# A helical minibinder against a PLD-like domain

The target is a PLD-like domain-containing protein from Pseudomonadota, and the sequence here may be just one domain of it. The binding site spans a helical face, rich in basic side chains, and the neighbouring strands and loops.

Target sequence: MAFSDDNGGFAFSCDDAKISIVASTWNTRLSQLARMGPMFVMTRLLPNLEYIGRIVGKRPREIYILASTEAEADARQLKAQFPEIRIALHHNVNAKVVLVAPNIIWLGSSDFGESKKIESAVGLHSDIVFNKTVNALFNPIWSQAREI

Starting minibinder, 93 residues: SLEEKIKEYEEAADKIMSKIFNDEPLDKEDLKEAWRLLVEIYPEASEELKISLRGTARGVYEFLREVSGLEPLPDEKVEEIVDEKLDAGEEPL

Backbone model:
């Protein structure tokens, strides 16, 4: 029996996908991916701004971060350090998503930043899933958020 | 056409991104191909697109230095070198 689209989401198939059990290694991969294309981030908090700075500091111009209002102090500090990064705040963000154009999606348990906990993530390599996620999840919430 | 060149670049970039995604070593020839396409697109690009292309080219250049065994350069120097090479249509190394 297959999943189908509904009001809460979309069904998809993605043959080029992986599950990461040890999330610390994919943070290094995110730093490298950010050098290749625009990055769109959904996160509640921004743990360890020095760590985040190493990810975003190479390409501050094409990074979009949608964070919770709970992270406003850290978000403003990050924006001050990297003025070209676009950051918006929304009171209900708890998603942990990193999208790298045109076809990389990471969904995981950790916020964008350093975690010393056991985390998990799924990575998807699909332009179809990327576009659907941007259009159905990222863009609608970004449009409701307050850009700082 | 510019649209065809951009699509060709996107395919070349996907090879690089796929290796990063899979934690595989980057291939120098893939990086050189991406650079060649960036150089071909750059003079035809709008000023807005040129800003984005410079960012990507700096990343490709840094990867090329790394896979070639060269020491990393400060970000400001990379920006200067890459901008000059894109303007002149030069090889990356």
């Amino acid at each position: 029996m297959a999943f189908s689209d509904d009001n809460g989401g979309f069904a998809f198939s993605c043959d080029d996908a992986k599950i990461s059990i040890v999330a610390s290694t994919w943070n290094t991969r995110l730093s490298q991916l950010a050098r290749m294309g625009p990055m769109f981030v959904m996160t509640r908090l921004l743990p360890n701004l020095e760590y985040i700075g190493r990810i975003v500091g190479k390409r501050p111009r094409e990074i979009y971060i949608l964070a919770s209002t709970e992270a406003e102090a850290d978000a403003r500090q990050l924006k001050a350090q990297f003025p070209e990064i676009r950051i918006a705040l929304h009171h209900n963000v708890n998603a942990k998503v990193v999208l790298v154009a045109p076809n990389i999606i990471w969904l995981g348990s950790s916020d964008f930043g350093e975690s010393k906990k056991i985390e998990s993530a799924v990575g998807l390599h699909s332009d179809i899933v990327f576009n659907k996620t941007v259009n159905a999840l990222f863009n609608p919430i970004w449009s409701q958020a307050r850009e700082i | 056409s510019l649209e065809e060149k951009i699509k060709e670049y996107e395919e070349a970039a996907d090879k690089i991104m796929s290796k990063i995604f899979n934690d595989e070593p980057l291939d120098k020839e893939d990086l050189k191909e991406a650079w060649r396409l960036l150089v071909e697109i750059y003079p035809e690009a709008s000023e807005e697109l040129k800003i984005s292309l410079r960012g990507t080219a700096r990343g490709v250049y840094e990867f090329l230095r790394e896979v070639s065994g060269l020491e990393p350069l400060p970000d400001e120097k990379v920006e200067e070198i890459v901008d000059e090479k894109l303007d002149a249509g030069e090889e990356p190394l």

Every structure and outcome here comes from computational prediction, with no laboratory measurement behind it.

In the starting model, the binder's helix 1 lays I16, M17 and I20 against the target helix that carries R29, Q32, L33 and M36, while binder D14 and F21 reach the strands. Helix 3 brings F63 to the same target helix and places its own E62 near target R35 and K58. Each round mutates the best design so far, which we call the parent.

## Helix 1 at the target's strands

Round 1 makes Y9L, D14E and L70Q, and under these mutations binding is predicted to be impaired. In the parent, binder D14 hydrogen bonds to target N103 and H125, Y9 only grazes target M36, and L70 makes no lasting contact. The variant cannot be placed reliably, so we have only the old contacts to reason from. Glutamate keeps the charge but adds a methylene, which may carry the carboxylate past its partners, although the other mutations could contribute.

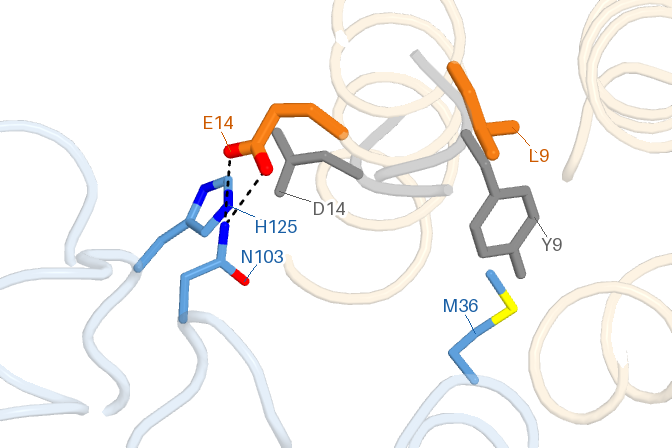
Binder mutations D14E and Y9L beside target M36, N103 and H125, with old side chains in gray, new ones in orange and target residues in blue. These views use one predicted model apiece and draw its polar contacts as dashes; the text follows the consensus of the predictions, so the two can differ.

In the D14L, E62I variant of round 2, predicted recognition of the target is far poorer. Leucine cannot make D14's side-chain hydrogen bonds, and isoleucine cannot replace the salt bridges from binder E62 to target R35 and K58. No dependable pose emerges. Offering hydrocarbon to polar partners on both sides of the site is a likely cause, but we cannot apportion the loss.

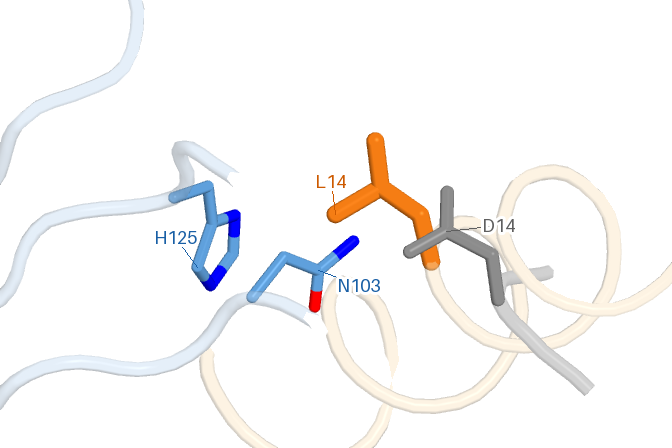
Binder D14L with target N103 and H125.

## The patch around target M36

Round 3 sets G59E with F63Y against the parent, and its computed binding is far inferior. Binder F63 rests against target Q32, R35 and M36, and binder G59 just brushes R35. A glutamate near an arginine sounds attractive, yet the variant finds no convincing placement. There may be little room for a side chain at position 59, or the tyrosine hydroxyl may be buried without a partner.

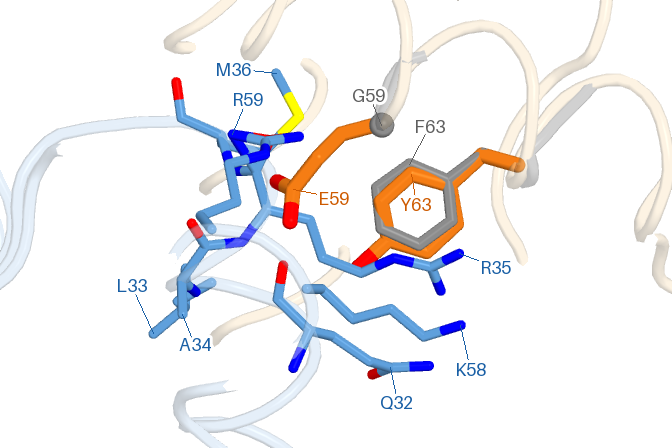
Binder G59E and F63Y, laid onto the parent's pose, near target Q32, R35, M36, K58 and R59.

For round 4, the mutations are S52Q, V60A and F63Y, and the prediction is much weakened binding. In the parent, S52 hydrogen bonds to the target's E62, and V60 lightly touches target M36. Glutamine may be too long to keep that bond, and alanine removes nonpolar bulk, though the new geometry is uncertain. F63Y is common to this loss and the previous one, which makes it a suspect without isolating it.

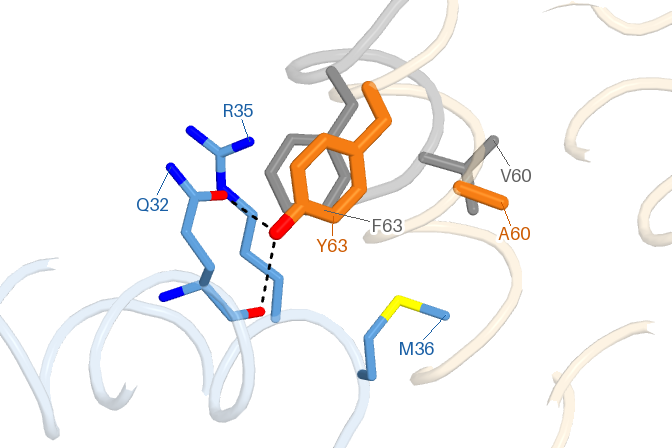
Binder F63Y and V60A beside target Q32, R35 and M36.

If we introduce I20M and D75E, as round 5 does, we see looser predicted binding. Binder I20 nestles among target R29, Q32 and L33, while D75, on helix 4, forms a salt bridge with target K58. Both replacements keep the general chemistry but are longer and more flexible. Without a trustworthy pose, we can only infer that shape or reach matters at one or both positions.

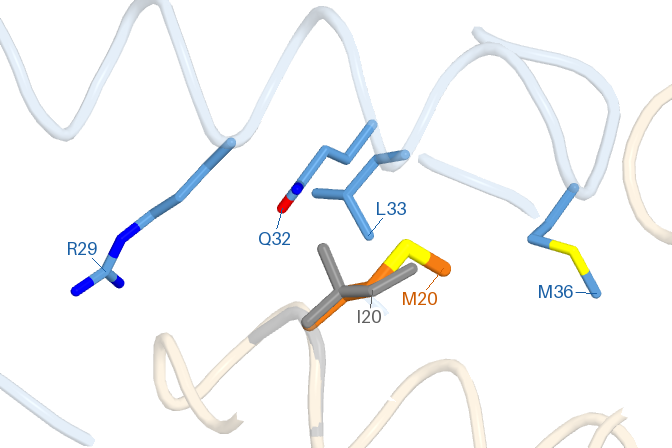
Binder I20M among target R29, Q32, L33 and M36.

Under I20P, S52N and F63K, in round 6, modelled binding is severely impaired. Proline lacks the backbone amide hydrogen and probably distorts helix 1 where I20 meets the target helix. Lysine replaces an aromatic ring with a positive charge next to target R35, and asparagine changes the group offered to the target's E62. Any of these could explain why the complex is no longer well defined.

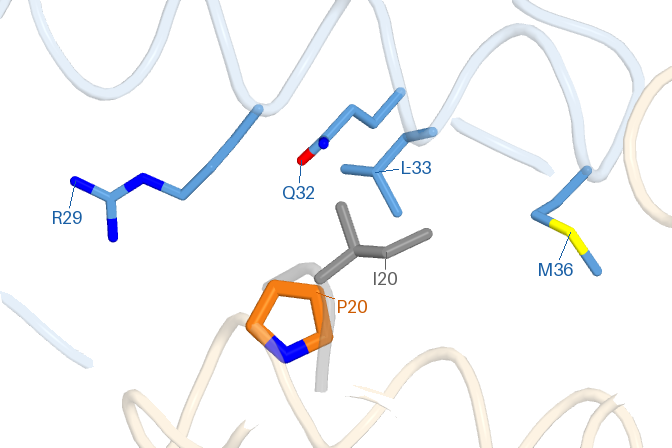
Binder I20P, superposed on the parent's pose, with target R29, Q32, L33 and M36.

## The end of helix 1 and its loop

In round 7's variant, F21N with R58A, predicted recognition is far better. Binder F21 lies against target K18, I104, W106, G123, L124 and H125. The smaller asparagine gives up much of that surface, but it keeps the backbone hydrogen bond to K18, adds another to target R29, touches L33 and W106, and hydrogen bonds to W106. Nearby, binder D23 gains a hydrogen bond to target T25, while binder M17 loses contact with target P102.

The new polar interactions may repay the lost packing. Binder position 58 has no persistent contact as either residue, but removing an arginine could ease the approach to a basic surface, so neither mutation gets sole credit. Both are carried forward in the new parent.

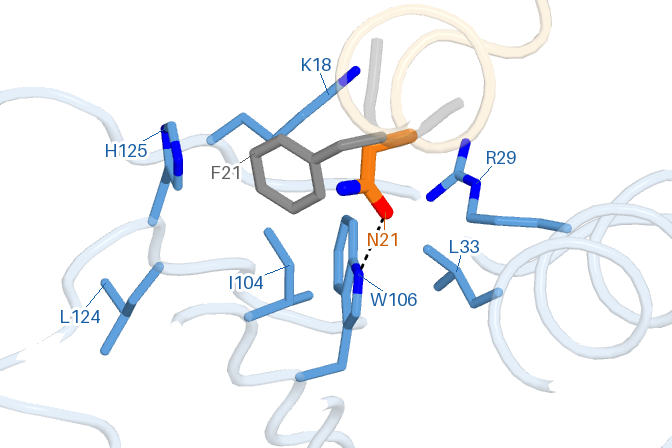
Binder F21N with target K18, R29, L33, I104, W106, L124 and H125.

Round 8 compares N21G plus D23E with this parent, and finds its predicted binding far inferior. Glycine removes the amide that meets target W106 and tends to loosen a helix. Binder D23 hydrogen bonds to target T25 and pairs with R29, an arrangement a longer acid may not reproduce. The variant has no reliable placement to tell us which matters more.

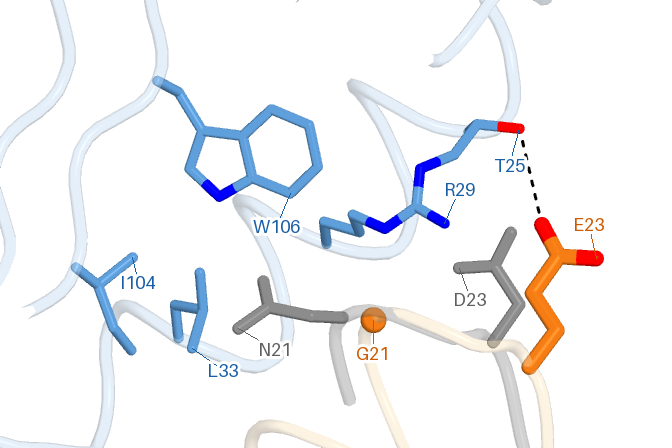
Binder N21G and D23E near target T25, R29, L33, I104 and W106.

## Helices 1 and 3 across the site

The mutations in round 9 are T56K, G59W and F63S, and the computed verdict is greatly weakened binding. Binder T56 skims target R35, M36 and R59, so lysine there would bring positive charge close to arginines. Tryptophan puts the largest side chain where there was none, and serine strips away the ring that covers target M36. Repulsion, crowding and lost packing are all plausible, and the pose is too uncertain to choose among them.

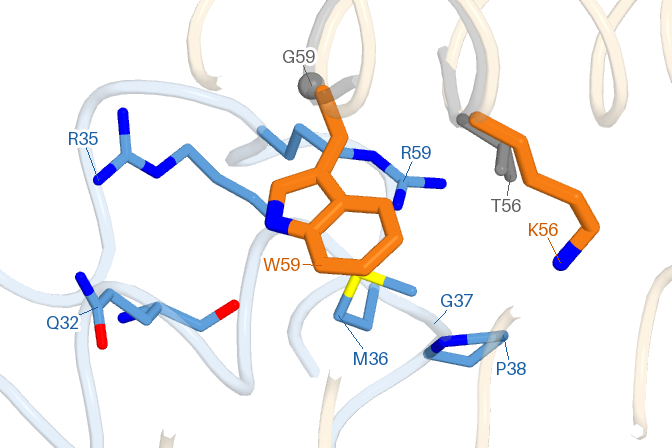
Binder T56K and G59W, overlaid on the parent's pose, by target Q32, R35, M36 and R59.

If we make K7E, A13H and P92A in round 10, we can expect much looser binding. Of these binder positions, only A13 reaches the target, with a glancing touch on M36. A rigid imidazole might fit poorly there, or the other changes might disturb the binder itself. The variant does not dock convincingly, and the parent's contacts do little to explain so large a loss.

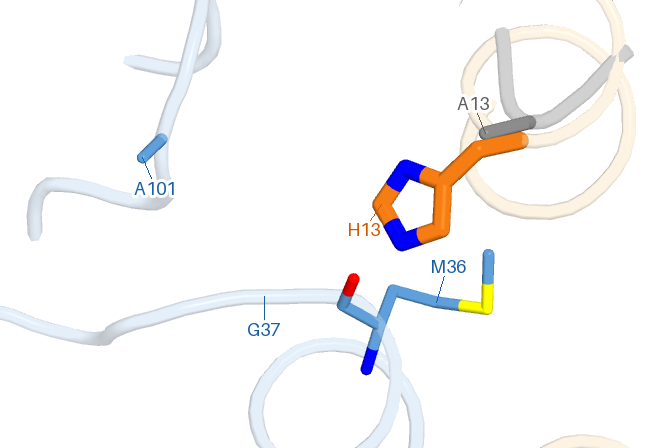
Binder A13H, placed in the parent's pose, next to target M36, G37 and A101.

With D14E, Y61F and I81K in round 11, binding is predicted to be badly impaired. Binder Y61 and I81 have no consistent target contact, whereas D14 bonds to target N103 and H125 and also leans on the histidine. As in round 1, lengthening this acid accompanies the loss of a clear pose. That suggests aspartate has the appropriate reach, although I81K could also unsettle the binder's own fold.

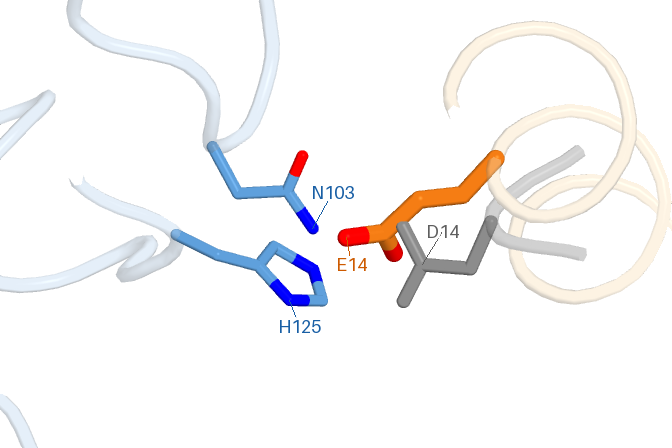
Binder D14E, laid onto the parent's pose, facing target N103 and H125.

In the N21S, N22D, F63R variant of round 12, modelled recognition is far poorer. Serine may be too short to meet target W106 as N21 does. Binder N22 hydrogen bonds to target K18, which an aspartate could in principle also do. Arginine at binder position 63 would bring like charge beside target R35 and cover M36 less well. With no settled pose, these remain inferences.

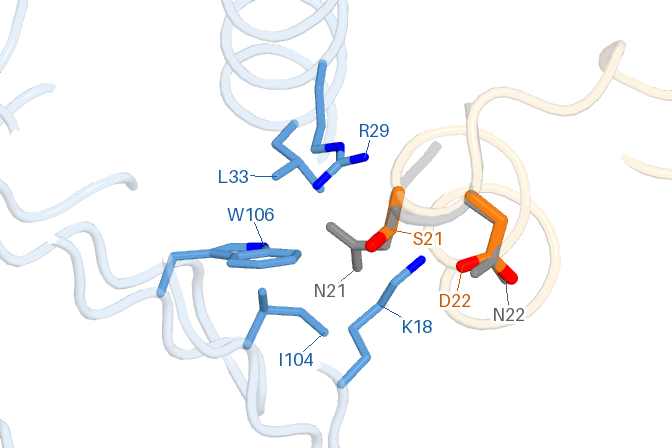
Binder N21S and N22D, superposed on the parent's pose, with target K18, R29, L33, I104 and W106.

Set against the parent, round 13's combination of I20V, E62D and F63L is far inferior in computed binding. Each mutation is conservative, but each shrinks a contact residue. Valine offers less surface to target R29, Q32, L33 and M36, aspartate may fall short of R35 and K58, and leucine lacks phenylalanine's broad face. The variant's placement is unresolved, perhaps because small deficits add up around the same target helix.

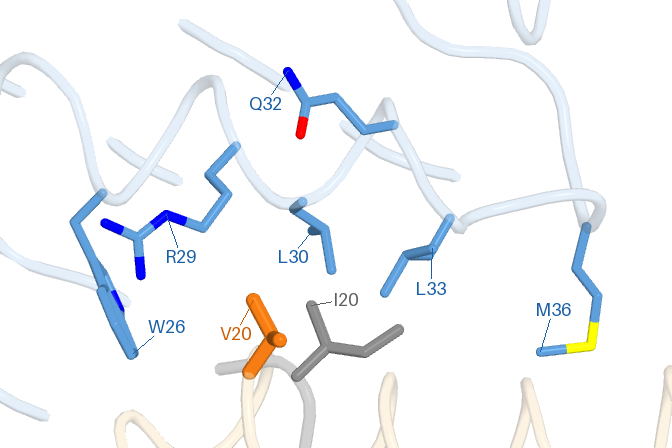
Binder I20V beside target W26, R29, L30, Q32, L33 and M36.

## Along helix 1, from target W106 to M36

Round 14 brings N21F and E48D, and the call is weakened predicted binding. Here we have a pose to inspect. The restored phenylalanine spreads over target D16, K18, I104, W106 and G123 through H125, keeping the backbone bonds to K18 and R29. Binder M17 regains target P102, and binder D75 settles against target K58.

However, binder N22 loses its bond to target K18, and D23 loses both target T25 and its salt bridge to R29. These polar losses may outweigh the added packing in this setting. Binder position 48 stays clear of the target, though an indirect effect of E48D cannot be excluded. The parent keeps N21.

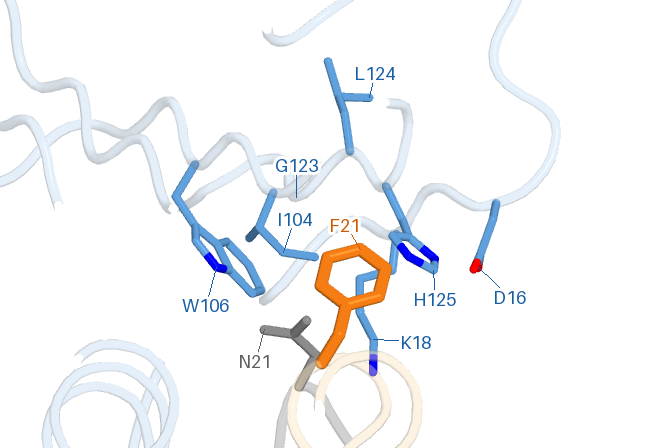
Binder N21F against target D16, K18, I104, W106 and G123 through H125.

If we introduce I16N and D23N in round 15, the model gives much looser binding. Binder I16 sits against target M36, whose nonpolar side chain is a poor match for an amide. D23N keeps roughly the same shape and might still bond to target T25, but it gives up the charge that pairs with R29. Either change could account for the lack of a well-defined complex.

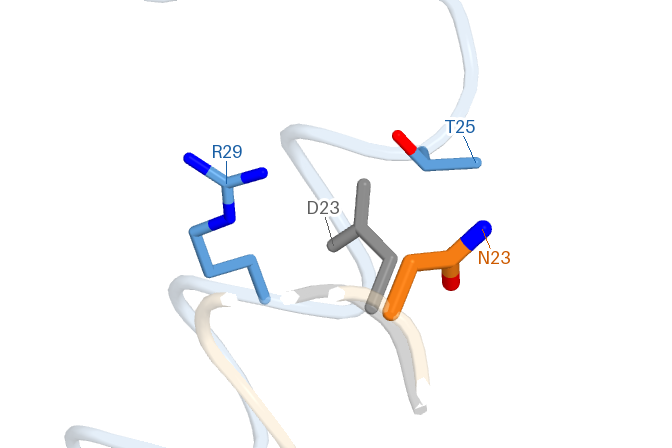
Binder D23N, overlaid on the parent's pose, with target T25 and R29.

Under A13K, N21F and G55S, in round 16, predicted binding is greatly improved. Where alanine only grazed target M36, binder K13 lies along it and hydrogen bonds to its backbone. Lysine's flexible stem and terminal amine may manage what the histidine of round 10 could not. Binder S55 rests against target R59, where glycine made a backbone hydrogen bond, and F21 trades asparagine's bond to target W106 for broad contact with the strands.

Elsewhere, binder M17 picks up target P102, T56 closes onto target M36, and D75 forms a salt bridge with target R35. In exchange, binder M17, N22 and F63 lose target L33, K18 and R35, respectively. Since N21F also appears in the weaker variant of round 14, the gain probably depends on K13, S55 or their combination with the ring. All three mutations are kept.

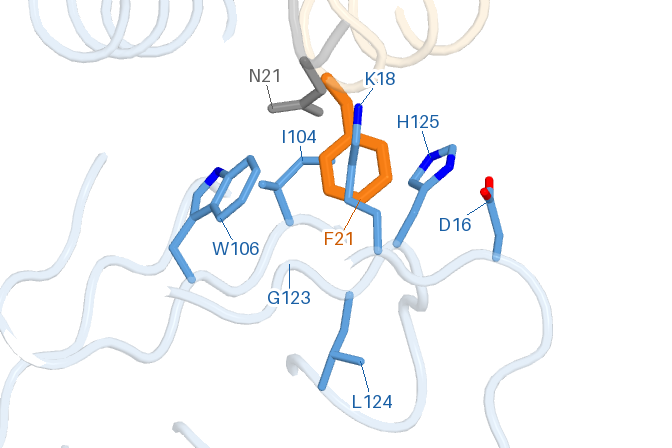
Binder N21F with target D16, K18, I104, W106, G123, L124 and H125.

## The whole interface

The best design is the round 16 variant: SLEEKIKEYEEAKDKIMSKIFNDEPLDKEDLKEAWRLLVEIYPEASEELKISLRSTAAGVYEFLREVSGLEPLPDEKVEEIVDEKLDAGEEPL

It differs from the start by A13K, G55S and R58A, since position 21 has returned to phenylalanine. Its interface is modelled with confidence, and its predicted binding is far better than the starting design's. On helix 3, binder I51 meets target R61, and S52 and T56 hydrogen bond to target R59. On helix 4, E79 joins D75 in pairing with target R35.

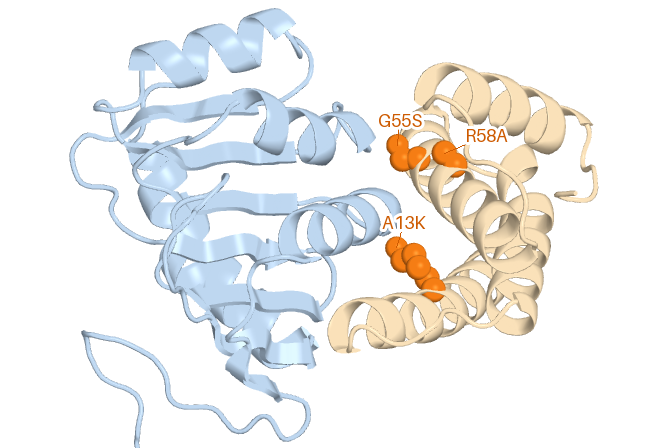
The whole final complex, with the target in pale blue, the binder in pale orange and side chains that differ from the start as orange spheres.

The predictions favor a binder that covers target M36 and its helix with well-fitted nonpolar side chains: I16, M17, I20 and F63. Around these they favor acids at binder positions 23, 62, 75 and 79, facing target R29, R35 and K58, and a short aspartate at 14 for target N103 and H125. Small hydroxyl residues at binder 52, 55 and 56 suit target R59, and lysine at 13 can reach the backbone of target M36. Binder position 21 can meet target W106 with either phenylalanine or asparagine, apparently depending on the rest of the design.

Because the mutations always come in groups, the cautions apply most firmly to those combinations. The predictions argue against replacing binder F63 or I20, making I16 polar, neutralizing the contacting acids or altering their length, and adding bulk at binder position 59 or positive charge beside target R35.